Designing a minibinder against the molybdopterin synthase sulfur carrier subunit

The target is the bacterial molybdopterin synthase sulfur carrier subunit.

Target sequence: MKINLIFYAVLQETISEDPLLLEVKKDCTAEQVLELLAEKFPQAAPILKSTRLANEDEYVGKQTLLIEGAEYCLIPPVSGG

Starting binder sequence: DPERRAAVRVVLRFKKRMGDPEIFRLFRRNATRIVKAPNPGAAAGPRAEFLRIGRERGFSDEELEEFLRAQAVLQ

Co-folded model of the target and the binder:
Amino acid sequence: MKINLIFYAVLQETISEDPLLLEVKKDCTAEQVLELLAEKFPQAAPILKSTRLANEDEYVGKQTLLIEGAEYCLIPPVSGG
Amino acid sequence: DPERRAAVRVVLRFKKRMGDPEIFRLFRRNATRIVKAPNPGAAAGPRAEFLRIGRERGFSDEELEEFLRAQAVLQ
């Protein structure tokens, strides 16, 4: 299945400035997408450990199954929050 | 964080309304240049393109400023 990823902050520099269409397995979780990205882009791996996916409504839980054709923003944590 | 969640909502709504992934890519790229510009002069070119694309796709200037605020929040 395919999903669209939109990167922000340091992830634009370490993965991609532009949105990325990523092919993933059926029944892929948000955590598994983060693991896949860390494998493909090792320079981003430390940041990805604290990164969350977000859809239009909310942050996506780690074990939440992603939806085919859906769009997710990747949001690194805000330091000092 | 409610502010960051609201910003994501804005970005994804703009992407849906633009429809074309390549147009959104260029639009967002220019928005990033604007919010990360070290001075107003560095933003002038990107701002001109951002406004051109946004107006051509039917967004009001108020909507376009809303997008820039959302981009700034998420950077």
């Amino acid at each position: 299945m395919k999903i669209n990823l939109i990167f922000y902050a340091v992830l634009q520099e370490t993965i991609s400035e532009d949105p990325l269409l990523l092919e993933v397995k059926k029944d892929c979780t948000a955590e598994q997408v983060l693991e896949l990205l860390a494998e493909k882009f090792p320079q981003a791996a430390p940041i990805l450990k604290s990164t969350r996916l977000a859809n239009e409504d909310e942050y996506v839980g780690k074990q939440t199954l992603l939806i085919e054709g859906a769009e997710y923003c990747l949001i690194p944590p805000v330091s000092g929050g | 964080d409610p502010e960051r969640r609201a910003a994501v909502r804005v970005v994804l709504r703009f992407k849906k309304r633009m429809g074309d992934p390549e147009i959104f890519r260029l639009f967002r790229r220019n928005a990033t240049r604007i919010v990360k510009a070290p001075n107003p002069g560095a933003a002038a070119g990107p701002r001109a393109e951002f406004l051109r694309i946004g107006r051509e796709r039917g967004f009001s200037d108020e909507e376009l400023e809303e997008f820039l605020r959302a981009q700034a929040v998420l950077q």

All structures and binding changes here are computed predictions, not measurements.

1. Should changing the binder's valine 8 to tryptophan make it bind worse than its parent, the best design so far? Prediction: Yes, far worse. Val8, on helix 1, nestles against the target's Ala54, Cys73 and Ile75, whereas the variant cannot be placed reliably. This hydrophobic patch probably lacks room for so large a ring.

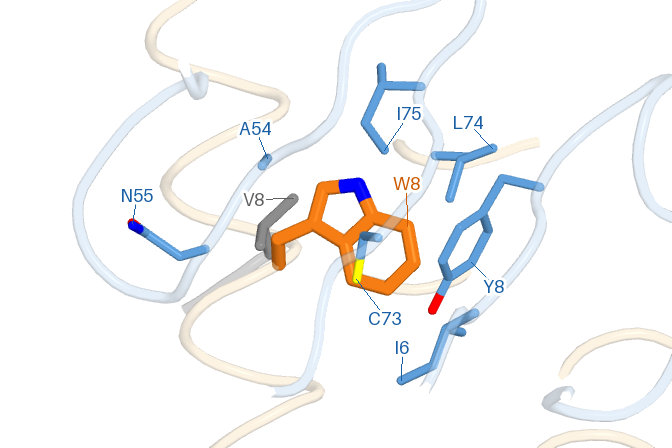
Valine 8 to tryptophan, laid onto the parent's pose near target Ala54, Cys73 and Ile75, with the old side chain gray, the new one orange and target residues blue. In every panel, a dashed line is a polar contact in that particular model; only those that persist from model to model count as bonds in the text.

2. Does the binder gain or lose affinity on changing arginine 28 to histidine? Prediction: It gains affinity, and this variant becomes the parent. On helix 2, histidine keeps arginine's contact with target Ile6 and its hydrogen bond to Tyr8. Bonds to the target backbone at Phe7 and Glu17 disappear, as does binder Arg29's salt bridge to target Glu17, so the contacts alone do not explain the gain.

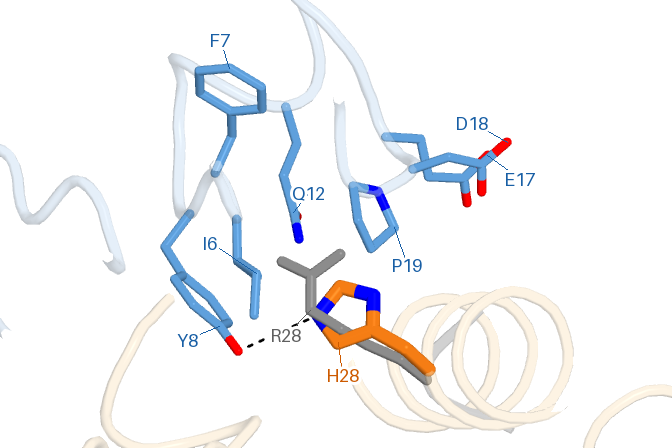
Arginine 28 to histidine, near target Ile6, Phe7, Tyr8 and Glu17.

3. Does binding get better or worse with threonine 32 to isoleucine? Prediction: Much worse, most likely. Thr32, on helix 2, only grazes target Gln12 and Glu17. Isoleucine presses against that glutamate, perhaps a poor partner for a greasy side chain. Binder Arg13 also loses its salt bridge to target Glu56.

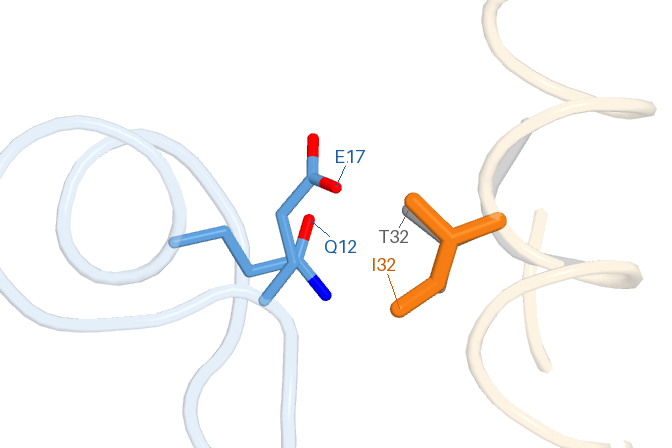
Threonine 32 to isoleucine, beside target Gln12 and Glu17.

4. What would you expect from aspartate 1 to lysine, valine 11 to lysine and leucine 74 to methionine together? Prediction: They probably weaken binding greatly. In the parent, Asp1 and Val11 only skim the target, while Leu74, on helix 4, rests on target Tyr8. No dependable complex emerges, and this step cannot assign blame to any one replacement.

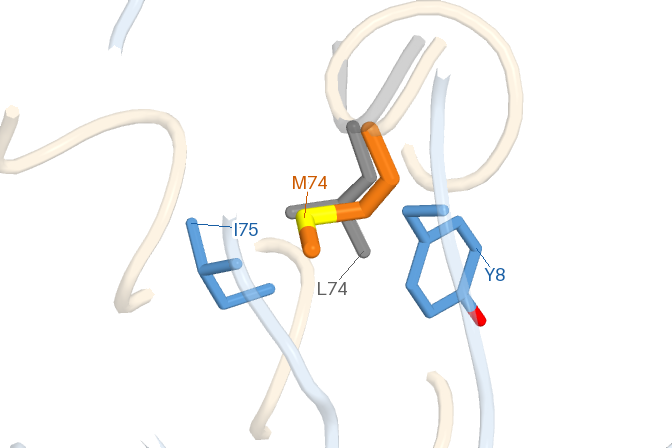
Leucine 74 to methionine, laid onto the parent's pose near target Tyr8 and Ile75.

5. Does glutamine 75 to phenylalanine weaken the interaction? Prediction: Yes, it weakens it sharply. Gln75, the binder's last residue, hydrogen-bonds to target Gln12. Phenylalanine lies against the target's Tyr8, Ala9 and Gln12 but cannot form that bond, and binder Gln71 stops leaning on the tyrosine. The added contact apparently fails to repay these losses.

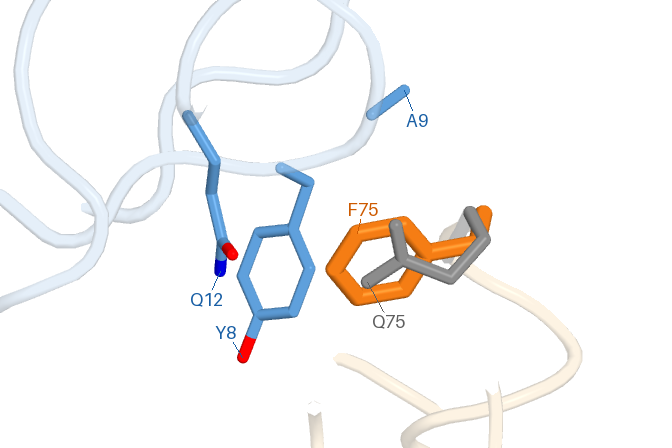
Glutamine 75 to phenylalanine, near target Tyr8, Ala9 and Gln12.

6. Should the leucine 12 to arginine variant bind worse than the parent? Prediction: Yes, far worse. Leu12, on helix 1, covers target Asn55, Glu56 and Cys73; with arginine, the binder's placement becomes uncertain. Despite the nearby glutamate, the site seems to prefer a compact nonpolar group to a long charged one.

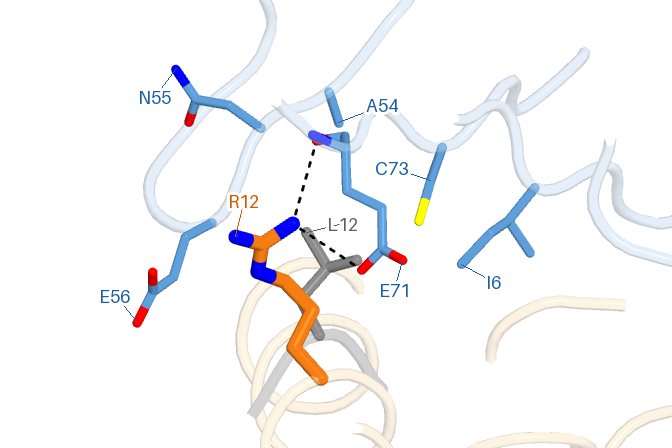
Leucine 12 to arginine, near target Asn55, Glu56 and Cys73.

7. Is affinity gained or lost with proline 46 to glutamate? Prediction: Neither; affinity is about the same, and the parent stays. Neither side chain makes lasting contact with the target from this spot on helix 3, which probably explains the tolerance.

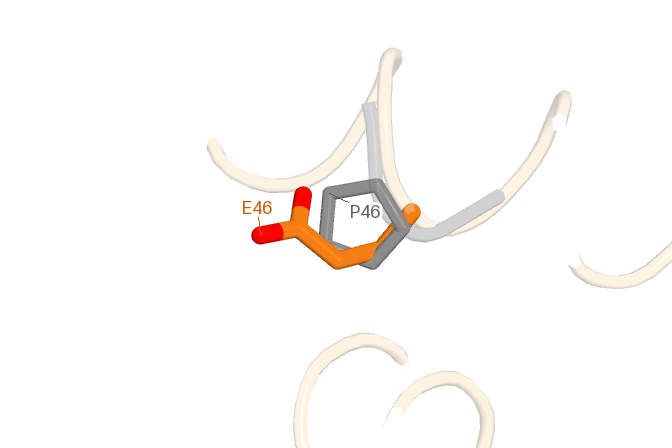
Proline 46 to glutamate, with no target residue close enough to draw.

8. Is binding better or worse with leucine 74 to glutamine? Prediction: Much worse, most likely. Leu74 sits against target Tyr8, and the variant finds no convincing bound arrangement. A polar amide is presumably a poor substitute for leucine's hydrocarbon against the aromatic ring.

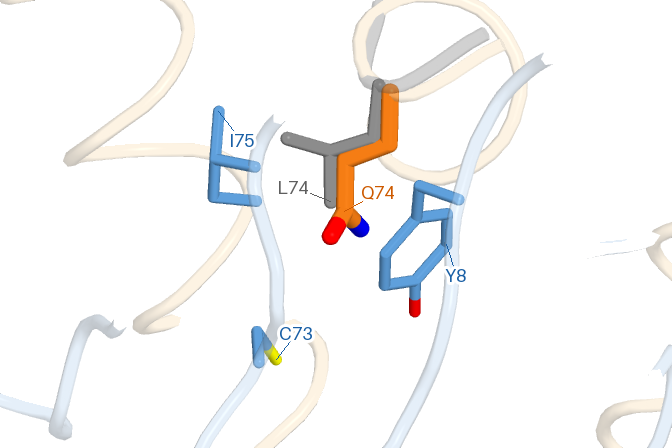
Leucine 74 to glutamine, laid onto the parent's pose near target Tyr8, Cys73 and Ile75.

9. What, if anything, should arginine 4 to histidine do to binding? Prediction: Probably weaken it. From helix 1, Arg4 hydrogen-bonds to the target backbone at Pro76 and lies along Val78. Histidine merely brushes target Tyr59 and Ile75, and seems too short to reach arginine's partners.

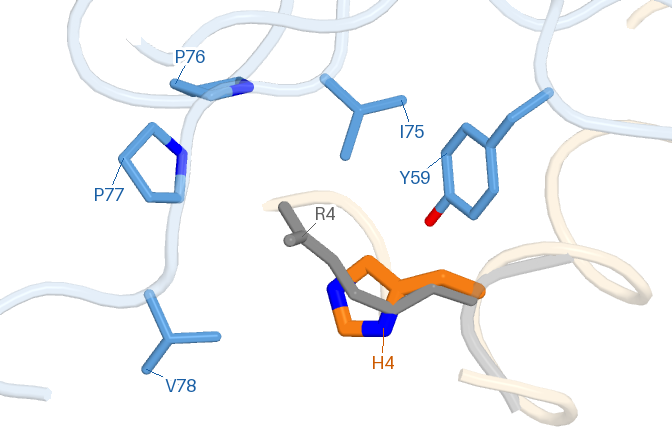
Arginine 4 to histidine, near target Tyr59, Ile75, Pro76 and Val78.

10. Does arginine 9 to aspartate weaken the interaction? Prediction: Yes, severely. Arg9, on helix 1, lies against target Glu56, and the variant yields no trustworthy complex. Repulsion is a plausible cause, since aspartate brings negative charge toward the target's Glu56 and Asp57.

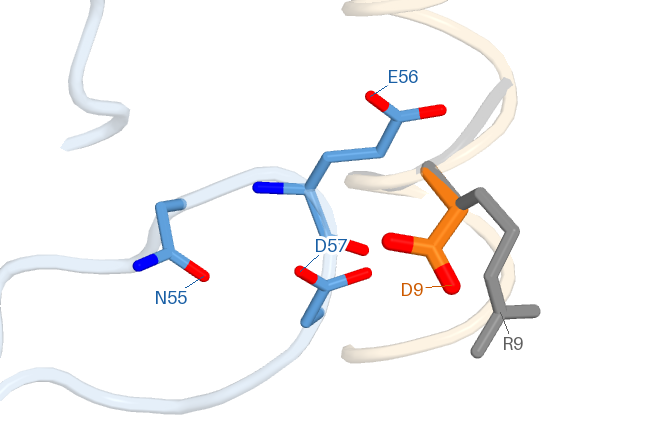
Arginine 9 to aspartate, laid onto the parent's pose near target Asn55, Glu56 and Asp57.

11. Should the threonine 32 to serine variant bind worse than the parent? Prediction: No, about the same, so the parent stays. Serine turns threonine's glancing contact with target Gln12 into a hydrogen bond. Binder His28 settles onto target Tyr8 while binder Gln71 eases off it, so gains and losses may cancel.

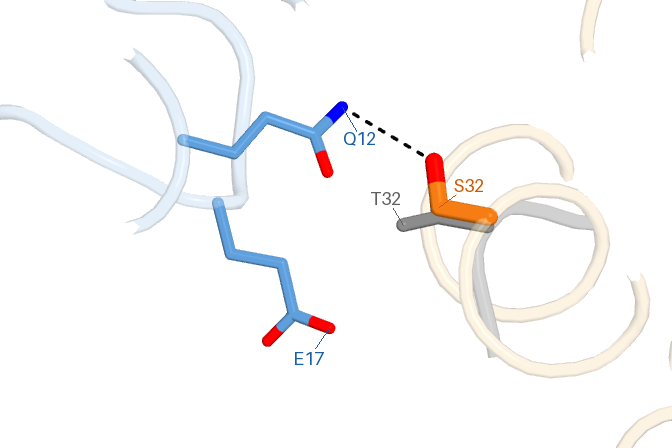
Threonine 32 to serine, beside target Gln12 and Glu17.

12. Does the leucine 12 to asparagine variant gain or lose affinity? Prediction: It loses a great deal. Leucine's fit against target Asn55, Glu56 and Cys73 gives way to an ill-defined complex. Asparagine is close to leucine in size, so this result and step 6 together suggest that hydrophobic character matters here.

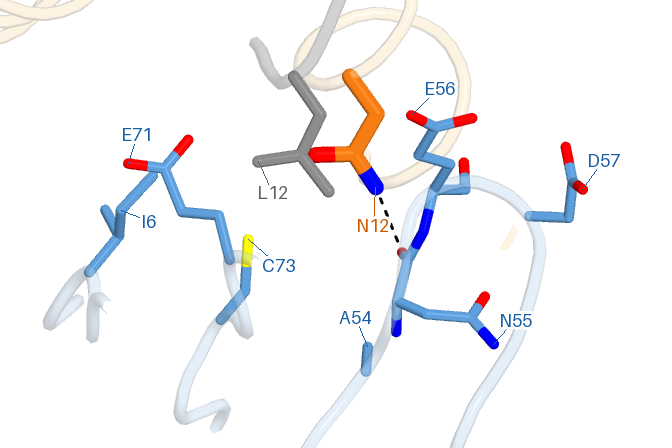
Leucine 12 to asparagine, near target Asn55, Glu56 and Cys73.

13. Does binding get better or worse with arginine 13 to asparagine, arginine 25 to valine and threonine 32 to asparagine? Prediction: Better, most likely, and all three enter the parent. The arginines' salt bridges to target Glu56 and Asp18 disappear. Asn13 hardly reaches the target, Val25 on helix 2 fits against target Asp18 and Pro19, and Asn32 hydrogen-bonds to target Gln12. Binder Lys36 also switches from target Glu13 to Gln12. No single replacement can take the credit.

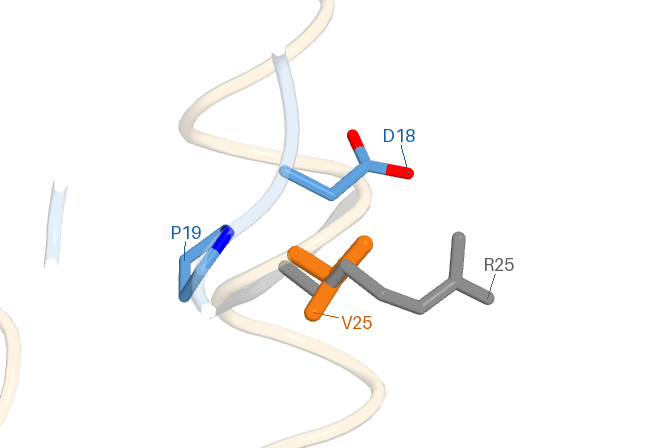
Arginine 25 to valine, beside target Asp18 and Pro19.

14. What would you expect histidine 28 to valine to do to binding? Prediction: Probably weaken it greatly. His28 touches target Ile6 and hydrogen-bonds to target Tyr8, whereas valine rests on target Pro19 instead. Binder Val11 also loses contact with the tyrosine. Valine may lack the reach and polar atoms that both histidine and arginine offer.

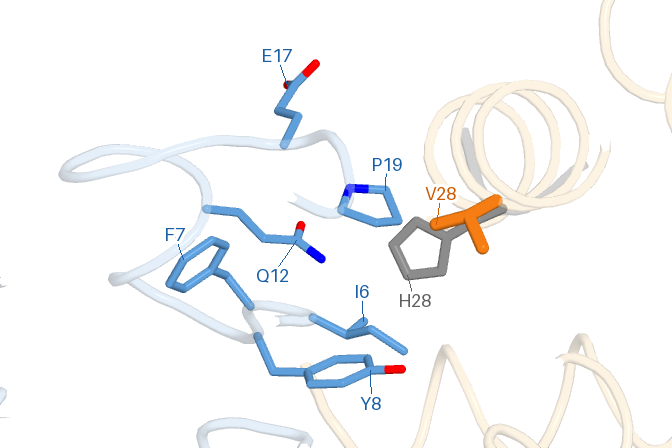
Histidine 28 to valine, near target Ile6, Tyr8 and Pro19.

15. Does arginine 5 to methionine weaken the interaction? Prediction: No, the interaction tightens, and this variant becomes the parent. Arg5, on helix 1, hydrogen-bonds to the backbone of target Asp57 and lies against target Glu58 and Tyr59. Methionine gives up the bond but nestles against all three. Its flexible nonpolar chain may suit the surface beside the tyrosine better.

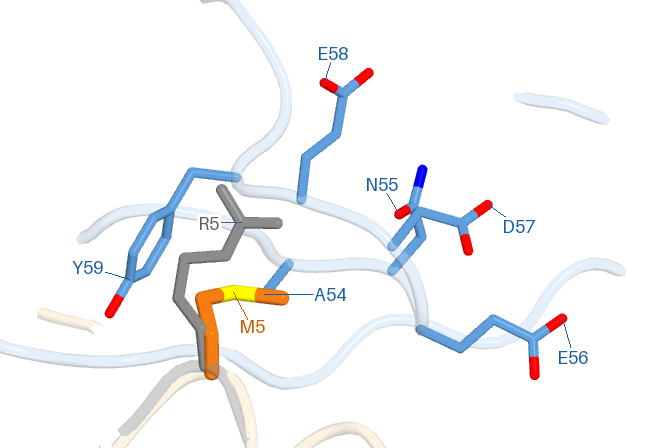
Arginine 5 to methionine, near target Asp57, Glu58 and Tyr59.

16. Should the arginine 9 to lysine variant bind worse than the parent? Prediction: No, about the same, and Arg9 stays. In this parent, arginine only grazes target Glu56 and Asp57, while lysine rests on the glutamate. Both are positive, which fits the charge explanation in step 10.

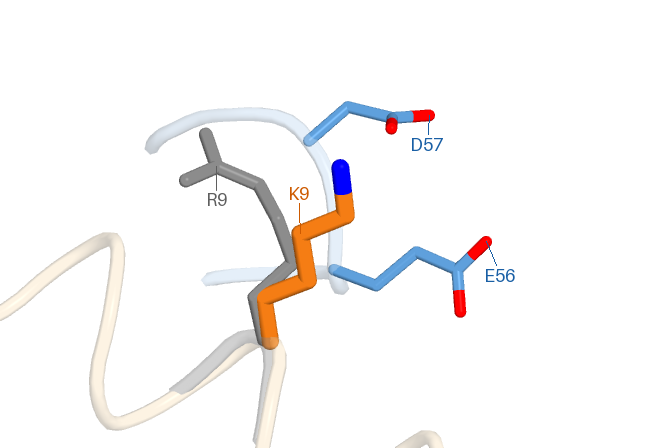
Arginine 9 to lysine, beside target Glu56 and Asp57.

The best design overall comes from step 15 and carries Met5, Asn13, Val25, His28 and Asn32. It is predicted to bind far better than the start, with a confidently modelled interface.

Final binder sequence: DPERMAAVRVVLNFKKRMGDPEIFVLFHRNANRIVKAPNPGAAAGPRAEFLRIGRERGFSDEELEEFLRAQAVLQ

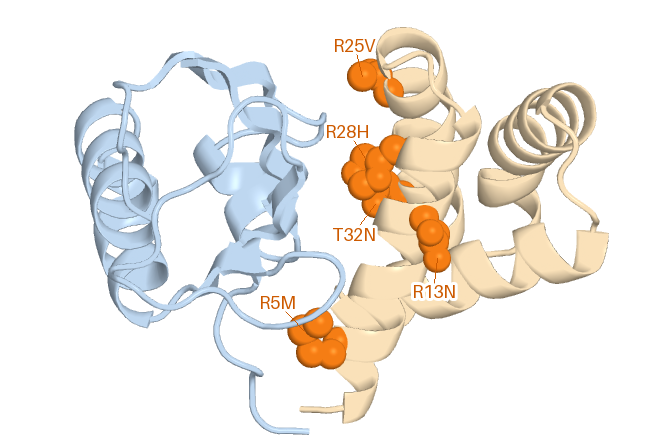
The final complex, with the target pale blue, the binder pale orange and side chains that differ from the start as orange spheres.

On binder helix 1, the predictions favor nonpolar side chains of fitting size: a small Val8 against target Ala54, Cys73 and Ile75, Leu12 against target Asn55, Glu56 and Cys73, and Met5 beside target Tyr59. Around these, they favor a long Arg4 reaching the target backbone at Pro76, and arginine or lysine at binder position 9 near the acidic loop.

Around target Tyr8, they favor the binder's polar His28 ring and hydrophobic Leu74. Target Gln12 appears to suit hydrogen-bonding partners, supplied by binder Asn32, Lys36 and Gln75, although Asn32 improves the prediction only as tested alongside Asn13 and Val25.

In the binder, the predictions argue against great bulk at position 8, negative charge at 9, polar side chains at 12 or 74, histidine at 4, valine at 28, and large hydrophobic groups at 32 or 75.